# Antibody mutations at a polar and hydrophobic site on 6-carboxy-5,6,7,8-tetrahydropterin synthase

This site on 6-carboxy-5,6,7,8-tetrahydropterin synthase mixes hydrophobic side chains with charged groups and exposed backbone. An antibody must cover the former without stranding the latter, since polar groups pulled from water need new partners. Every binding outcome here is inferred from predicted structures, with nothing measured.

Target sequence: MFRLTIHTAFAAAHNLINYQGDCENLHGHNWKVEVSVTTNELDKAGLGIDFKILKRETNTLLKTLDHKYLNELPPFLEVSPSSENIARYLYHELTKILGSDKVKVEMVTVWESDFAAASYYE

Starting antibody Fv: VH: QVQLKQSGPGLVQPSQSLSITCTVSGFSLTSYPVHWVRQSPGKGLEWLGVILEGGETWYNTPFTSRLSINKDNSKSQVFFKMNSLQSNDTAIYYCARLTHKKRLVLDYWGQGTLVTVSA VL: DILLTQSPVILSVSPGERVSFSCRASQSVYKSLHWYQQRTNGSPRLLIKYASTLADGIPSRFSGSGSGTDFTLSINSVESEDIADYYCQQSLDIQHTFGAGTKLELK

Predicted structure:
């Protein structure tokens, strides 16, 4: 079993729905994103998945969040765009994009700061 | 009675700095972001930047090196400063409030400040 | 940046006529599209928020429709006080963008 991991990032603004405190106000983060995928097969070149493909598809998805007000996006109209919910959203979307009989998205981690992260896995 | 009142019109020489004060009433700067937008014949309405409730600022990319937005919550004032003005910076400059409860609508606008940069 | 294209540039109508203004976005903004009126020497005035919701104090002759990339502002019976420039604006991107505007004038 092989695990392949990439790091990327996006910047966006959000507020937390149904929260009392400073986070109910609009504010921004630079989220670092870590995506881990697993495979037990290598191709003839010895690759489990091409990192260019993994990076490209992840960054294409993140462009839909980047420099946006997350609360204006469909997945977050009724669900608070917390780091937890962002991680879960990215996990499910990347599973649709990258998943196959050979490749499984294992975990998505989003860091809202250098000191705090949320991860989603199944 | 929500109001945004801007400091008066200005004539600016090339390469000098522009400063505009937006004084707000009827709401708190701790609860509402304030945006800056300018309007010129060449580019129409152009978003310049925002200062959020907590004081975080976001600037339109071409302006990041020369734009500074600050505020004093206790005085209900937002301060707009732009350096290194050129003739194509001639415009009417507006401050506008972003709704808190209705999210991302500019529902109240200042009267505008005409800024002329001489050739 | 999300580009907003407004058409036509100028609308010439008689009082009482129905008029429609078009705004097309270069990518989906969902419902995060707003309409403003600007009279000569005035500041922009919010008319329609989130594609179709009238702002407070706006006459019911104004209406808005659309989602995604194609949006329409309508005035069902133009009055002389409606002579102004009309702008669309998107708020999905943090870097808000505006259309170039449509001028409404009387024939």
């Amino acid at each position: 079993m092989f695990r392949l991991t990439i790091h990327t990032a996006f910047a966006a603004a959000h507020n937390l729905i149904n929260y009392q405190g400073d986070c109910e106000n609009l504010h921004g983060h630079n989220w670092k994103v870590e995506v881990s995928v697993t495979t037990n097969e290598l191709d003839k070149a010895g690759l489990g998945i091409d990192f260019k493909i993994l990076k490209r598809e992840t960054n294409t998805l993140l462009k839909t969040l980047d420099h946006k007000y997350l609360n204006e996006l469909p997945p977050f109209l009724e669900v608070s765009p917390s780091s937890e919910n962002i991680a879960r959203y990215l996990y499910h979307e990347l599973t649709k994009i990258l998943g196959s009989d050979k490749v499984k998205v294992e975990m998505v981690t989003v860091w809202e700061s250098d000191f705090a992260a949320a991860s989603y896995y199944e | 009675q929500v109001q945004l009142k801007q400091s008066g019109p200005g004539l600016v020489q090339p390469s000098q700095s522009l400063s505009i004060t937006c004084t707000v009433s009827g709401f708190s700067l701790t609860s509402y972001p304030v945006h800056w937008v300018r309007q010129s014949p060449g580019k129409g309405l152009e978003w310049l930047g925002v200062i959020l409730e907590g004081g975080e600022t976001w600037y339109n990319t071409p302006f990041t090196s020369r734009l500074s937005i600050n505020k004093d919550n206790s005085k209900s004032q937002v301060f707009f400063k732009m350096n290194s003005l050129q003739s194509n910076d001639t415009a009417i400059y507006y401050c506008a409030r972003l709704t808190h409860k209705k999210r991302l609508v500019l529902d109240y606008w200042g009267q505008g400040t005409l800024v002329t940069v001489s050739a | 940046d999300i580009l907003l294209t407004q058409s036509p540039v100028i609308l010439s109508v008689s009082p009482g006529e129905r008029v429609s203004f078009s705004c097309r976005a270069s990518q989906s903004v969902y419902k995060s599209l707003h309409w403003y009126q600007q009279r000569t020497n005035g500041s922009p005035r919010l008319l329609i928020k989130y594609a179709s919701t009238l702002a407070d104090g706006i006459p019911s002759r104004f209406s808005g429709s659309g989602s995604g990339t194609d949006f329409t502002l309508s005035i069902n019976s133009v009055e002389s006080e409606d002579i102004a420039d009309y702008y669309c604006q998107q708020s999905l991107d943090i870097q808000h963008t505006f259309g170039a505007g449509t001028k409404l004038e009387l024939k």

HC and LC mark the antibody's heavy and light chains, and residues without either label belong to the target. Numbering is sequential along each chain. Each trial mutates the incumbent, the best design so far, and is compared with it.

Trial 1. HC Arg103Pro, LC Ser91Pro and LC Ile94Arg come together. HC Arg103 has no steady contact, and LC Ser91 grazes Tyr69 and Glu72. LC Ile94, in CDR-L3, packs against Ala12, Ala13, His67, Lys68 and Tyr69, with a backbone hydrogen bond to His67. All told, the variant is predicted to bind more weakly, and the incumbent stays. No reliable pose emerges. Arginine may suit this largely nonpolar spot beside Lys68 poorly, but the prolines could also be responsible.

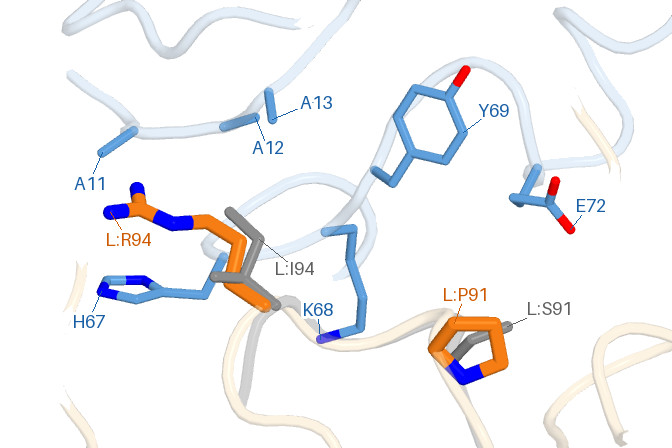
LC Ile94Arg and LC Ser91Pro near target Ala12, Ala13, His67, Lys68, Tyr69 and Glu72, with old side chains gray, new ones orange and target residues blue. Throughout, dashed lines are the polar contacts of just the one model drawn; the text counts only contacts that most of the models share.

Trial 2. LC Lys31Asn replaces a CDR-L1 residue with no steady contact, while LC Ser91Gly removes the side chain grazing Tyr69 and Glu72. Set against the target, the variant shows a predicted gain in affinity, and both mutations carry forward. Neither position gains contacts, although HC Trp58 now reaches His67. The benefit may be indirect, and cannot be assigned to either mutation.

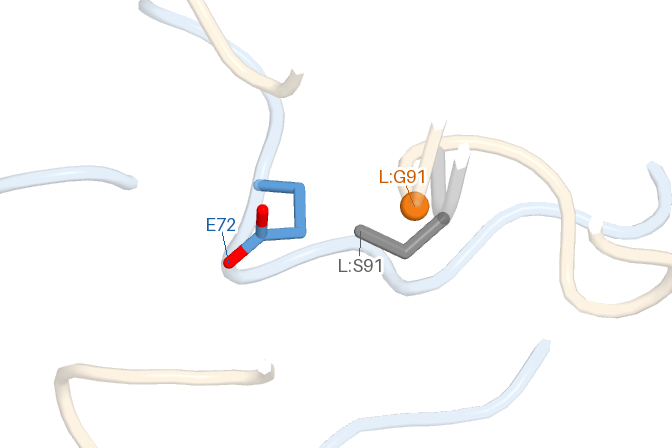
LC Ser91Gly beside target Glu72.

Trial 3. This trial combines HC Leu104Val, LC Tyr50Ala and LC Gly91Pro. HC Leu104, in CDR-H3, rests against Leu26, Tyr69 and Glu72; LC Tyr50 packs against and hydrogen-bonds to Glu72; LC Gly91 skims Tyr69 and Glu72. With these in place, predicted binding rises, and all three join the incumbent. HC Val104 gives up Leu26 but adds a backbone hydrogen bond to Glu72, while LC Ala50 loses contact. HC Trp58 shifts from Ala12 and His67 to Ala13, His27 and Gly28. LC Pro91 still only skims the target and may stiffen its loop, though no mutation is isolated.

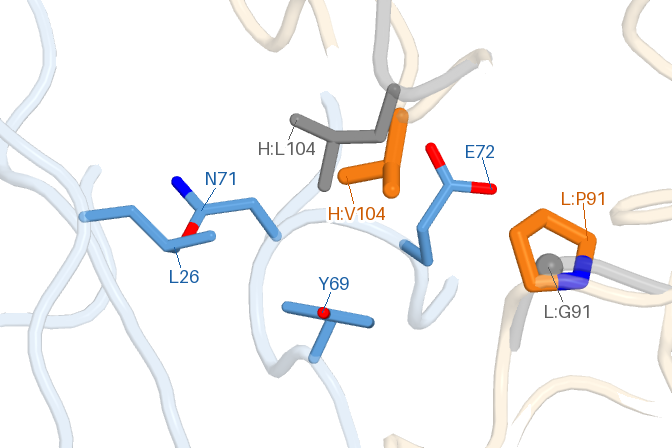
HC Leu104Val and LC Gly91Pro with target Leu26, Tyr69, Asn71 and Glu72.

Trial 4. HC Leu52Phe enlarges a CDR-H2 residue lying against Leu26 and His27. Overall, the variant is expected to bind more weakly and is dropped. The ring adds Ala13 and Tyr69, and other contacts appear nearby, but HC Trp58 loses Ala13, His27 and Tyr69. Phenylalanine probably competes for surface the tryptophan already covers well.

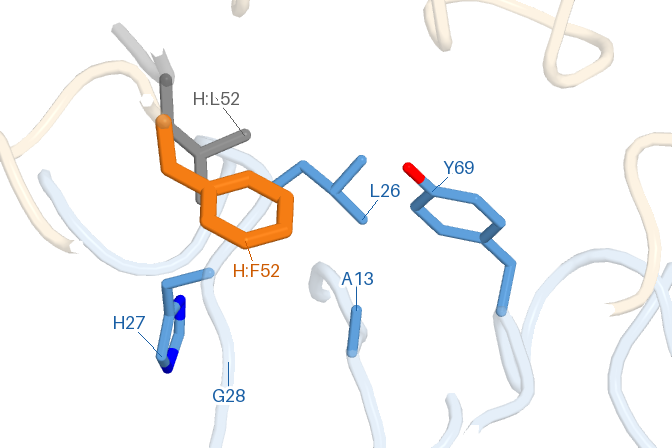
HC Leu52Phe with target Ala13, Leu26, His27, Gly28 and Tyr69.

Trial 5. LC Asp93Val removes a charge from CDR-L3. The aspartate forms a salt bridge with Lys68 in the starting design, but now only brushes His67, Lys68 and Tyr69. The variant shows essentially no change in predicted affinity, so the incumbent stays. Valine packs against Lys68, perhaps trading one marginal interaction for another.

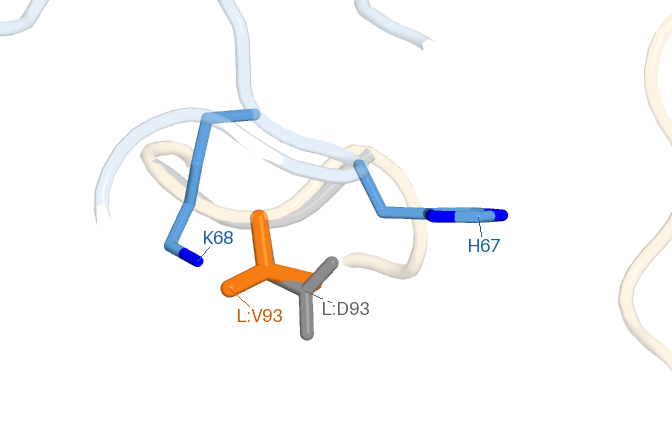
LC Asp93Val beside target His67 and Lys68.

Trial 6. HC Arg103Tyr and HC Val104Tyr alter neighbors in CDR-H3. HC Arg103 now forms a salt bridge with Glu72 and packs against Leu77, while HC Val104 contacts Tyr69 and Glu72. With both tyrosines in place, modelled binding falls sharply, and the pair is discarded. HC Tyr104 adds hydrogen bonds to Asn15 and Asn71, but HC Tyr103 hardly reaches Glu72. Losing the salt bridge is a plausible cause, though this trial cannot separate the mutations.

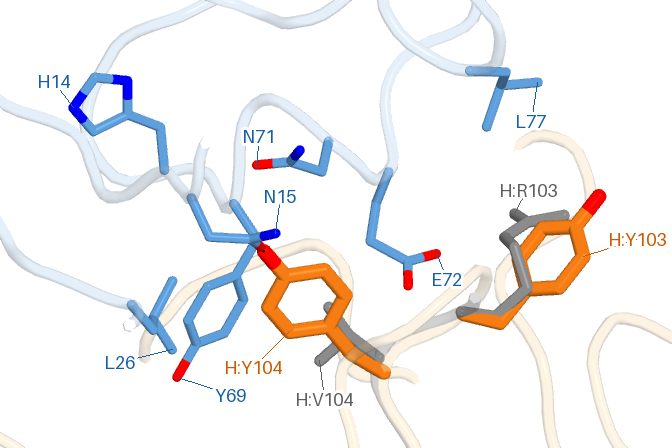
HC Arg103Tyr and HC Val104Tyr with target Asn15, Leu26, Tyr69, Asn71, Glu72 and Leu77.

Trial 7. LC Leu92Tyr changes a CDR-L3 residue that packs against Lys68, Glu72 and Leu73 and pairs its backbone with that of Tyr69. All told, the variant is predicted to bind far more weakly and is rejected. The backbone bond survives, but Glu72 packing goes, and LC Tyr30 slides from Leu73 to Leu77. The long, flat ring probably fits this helix-to-loop junction less well than leucine.

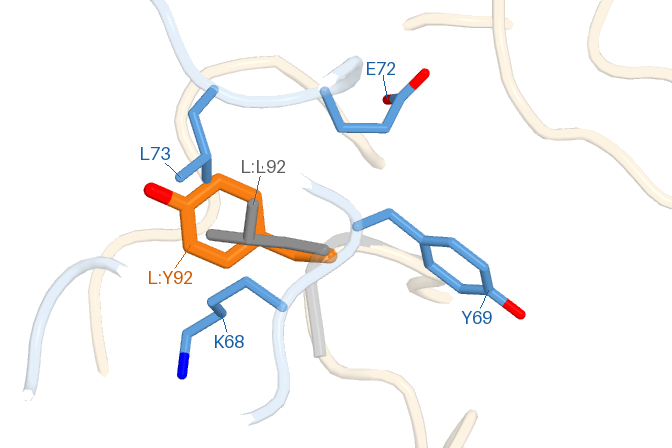
LC Leu92Tyr with target Lys68, Tyr69, Glu72 and Leu73.

Trial 8. The mutations are HC His100Met, HC Val104Asn and LC Ile94Phe. HC His100, in CDR-H3, touches Asn15, Asn25 and Leu26; HC Val104 touches Tyr69 and Glu72; LC Ile94 sits among Ala12, Ala13 and His67 through Tyr69. The variant shows a computed loss in affinity, leaving the incumbent unchanged. LC Phe94 keeps those partners, but HC Met100 retains only Leu26 and HC Asn104 loses Tyr69. Thinner CDR-H3 packing may explain the loss, although the phenylalanine could contribute.

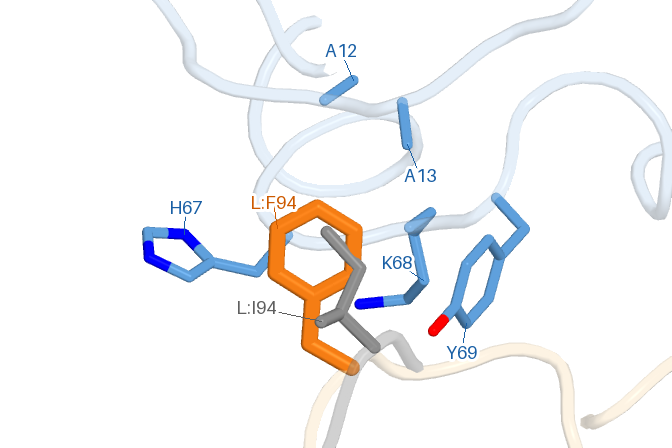
LC Ile94Phe with target Ala12, Ala13, His67, Lys68 and Tyr69.

Trial 9. HC Glu56Ser shortens a CDR-H2 residue that hydrogen-bonds to the Gly28 backbone. With serine in place, predicted binding stays about level, and the incumbent is kept. Serine makes no steady contact. The lost bond may be worth little because water can readily replace it.

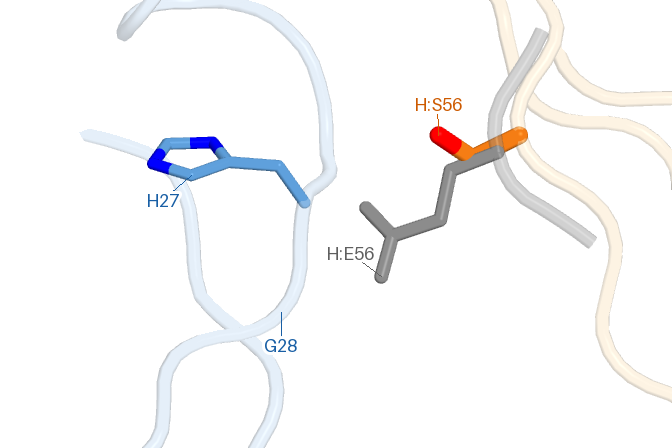
HC Glu56Ser near target His27 and Gly28.

Trial 10. HC Trp58Phe, HC His100Arg and HC Val104Gly arrive together. HC Trp58, in CDR-H2, covers Ala13, His27, Gly28 and Tyr69; HC His100 meets Asn15, Asn25 and Leu26; HC Val104 meets Tyr69 and Glu72. Taken together, the variant is expected to bind much more weakly and is set aside. HC Phe58 just brushes Gly28, HC Arg100 keeps only Leu26, and HC Gly104 retains only the backbone bond to Glu72. Packing lost at three positions apparently outweighs a restored salt bridge between LC Asp93 and Lys68.

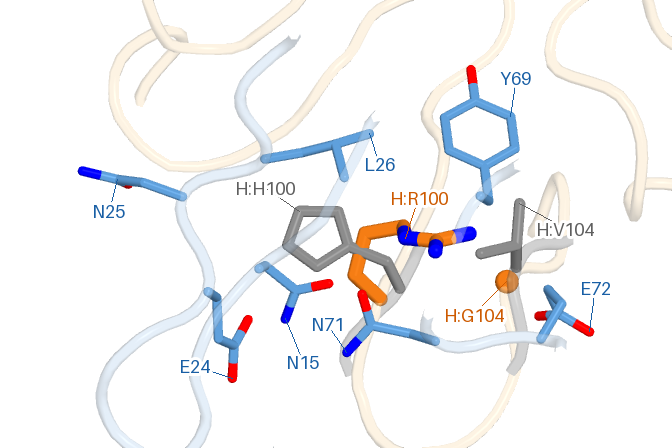
HC His100Arg and HC Val104Gly with target Asn15, Asn25, Leu26, Tyr69 and Glu72.

Trial 11. HC His100Val changes the residue against Asn15, Asn25 and Leu26, and LC Ile94Asp changes the one against Ala12, Ala13 and His67 through Tyr69. The variant shows a large loss in predicted affinity and is not kept. The complex has no dependable pose. As in trial 1, a charge at LC position 94 is suspect, since burying it is costly, but again it is not tested alone.

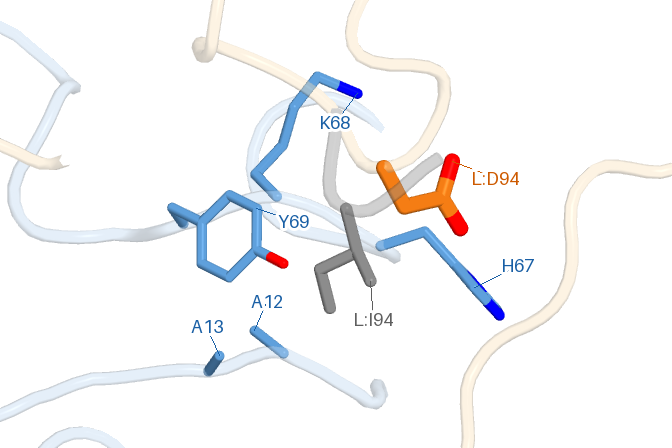
LC Ile94Asp with target Ala12, Ala13, His67, Lys68 and Tyr69.

Trial 12. HC Trp58Gln replaces the indole spanning Ala13, His27, Gly28 and Tyr69. With glutamine in place, computed binding falls steeply, so the tryptophan stays. Glutamine holds no steady contact, and new polar interactions elsewhere, including the LC Asp93 salt bridge to Lys68, fail to compensate. This stretch of strand and loop seems to need a broad ring, consistent with the smaller phenylalanine losing contact in trial 10.

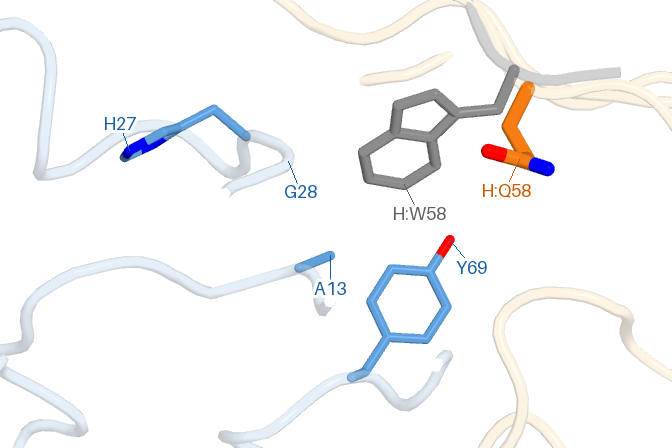
HC Trp58Gln with target Ala13, His27, Gly28 and Tyr69.

Trial 13. HC Thr30His alters a CDR-H1 residue grazing Asn25, and LC Ser32His a CDR-L1 residue hydrogen-bonded to Glu72. All told, the variant is predicted to bind far more weakly and is dropped. HC His30 remains peripheral, while LC His32 adds packing and a bond to the Glu72 backbone. HC Trp58, however, moves from Ala13, His27 and Tyr69 to Ala11, Ala12 and His67. Extra bulk may tilt the antibody, though either histidine could be responsible.

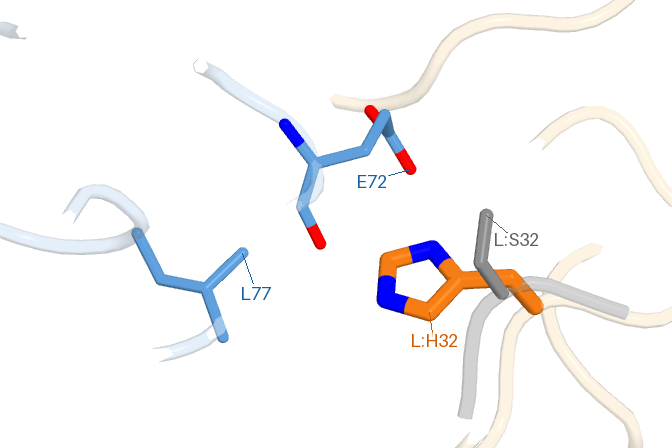
LC Ser32His near target Glu72 and Leu77.

Trial 14. LC Ile94Leu moves the branch point of the side chain contacting Ala12, Ala13 and His67 through Tyr69. The variant shows little change in expected affinity, and the incumbent stands. Leucine lets go of Ala12 but keeps the rest, including the backbone bond to His67. Hydrophobic character at this size seems to matter more than exact shape.

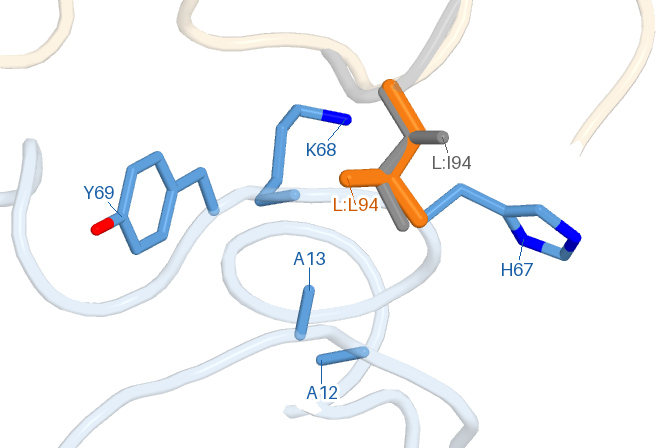
LC Ile94Leu with target Ala12, Ala13, His67, Lys68 and Tyr69.

Trial 15. HC Val104Tyr alone replaces the valine that packs against Tyr69 and Glu72 and bonds to Glu72 through its backbone. With tyrosine in place, predicted binding rises, making this the incumbent. Tyrosine keeps those interactions, adds packing against Leu26 and Asn71, and hydrogen-bonds to Asn15 and Asn71, although HC His100 loses Asn25 and Leu26. A ring with a polar tip probably suits a hydrophobic patch edged by amides. The same tyrosine appears in trial 6, so HC Arg103Tyr, alone or through the pairing, accounts for that loss.

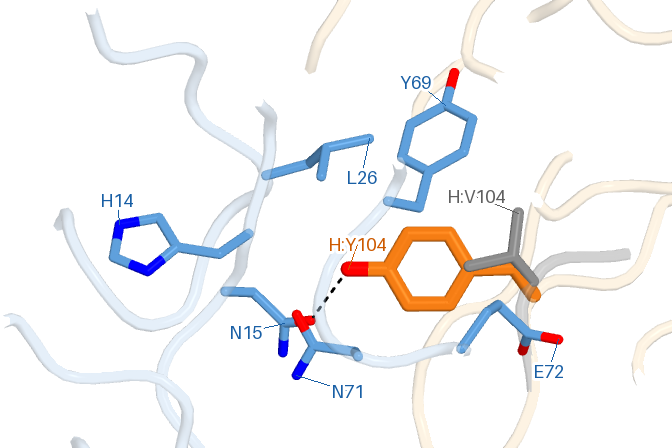
HC Val104Tyr with target Asn15, Leu26, Tyr69, Asn71 and Glu72.

The best design overall carries HC Leu104Tyr, LC Lys31Asn, LC Tyr50Ala and LC Ser91Pro. Its interface is confidently modelled, and its predicted binding is far better than that of the starting design.

Final design: VH: QVQLKQSGPGLVQPSQSLSITCTVSGFSLTSYPVHWVRQSPGKGLEWLGVILEGGETWYNTPFTSRLSINKDNSKSQVFFKMNSLQSNDTAIYYCARLTHKKRYVLDYWGQGTLVTVSA VL: DILLTQSPVILSVSPGERVSFSCRASQSVYNSLHWYQQRTNGSPRLLIKAASTLADGIPSRFSGSGSGTDFTLSINSVESEDIADYYCQQPLDIQHTFGAGTKLELK

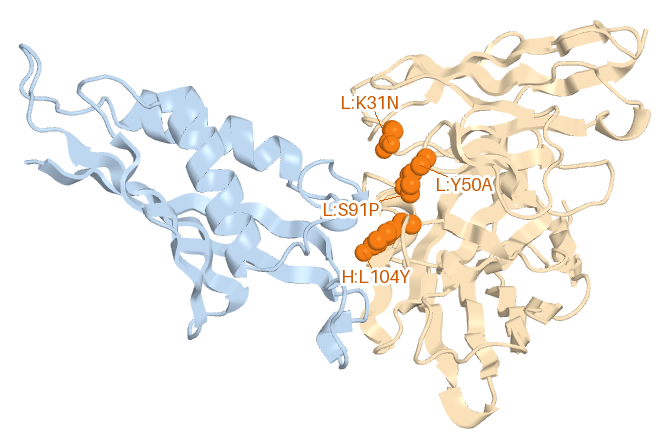
The final complex, with the target pale blue, the antibody pale orange and side chains that differ from the start as orange spheres.

The predictions favor aromatic cover on both sides of the interface's shared residue, Tyr69: tryptophan at HC 58, extending over Ala13, His27 and Gly28, and tyrosine at HC 104, reaching Leu26, Asn15 and Asn71. They favor leucine at LC 92 and isoleucine or leucine at LC 94, where the backbone pairs with Tyr69 and His67. Glu72 appears best served by arginine at HC 103 and a small hydrogen-bonding partner at LC 32. Histidine at HC 100 is worth keeping, though never tested alone, whereas the acids at HC 56 and LC 93 look dispensable.

The predictions disfavor replacing the leucines at HC 52 and LC 92 with aromatics, shrinking HC Trp58 and, less certainly, placing a charge at LC 94. Added contacts also deserve caution when they come at the expense of the tryptophan's own.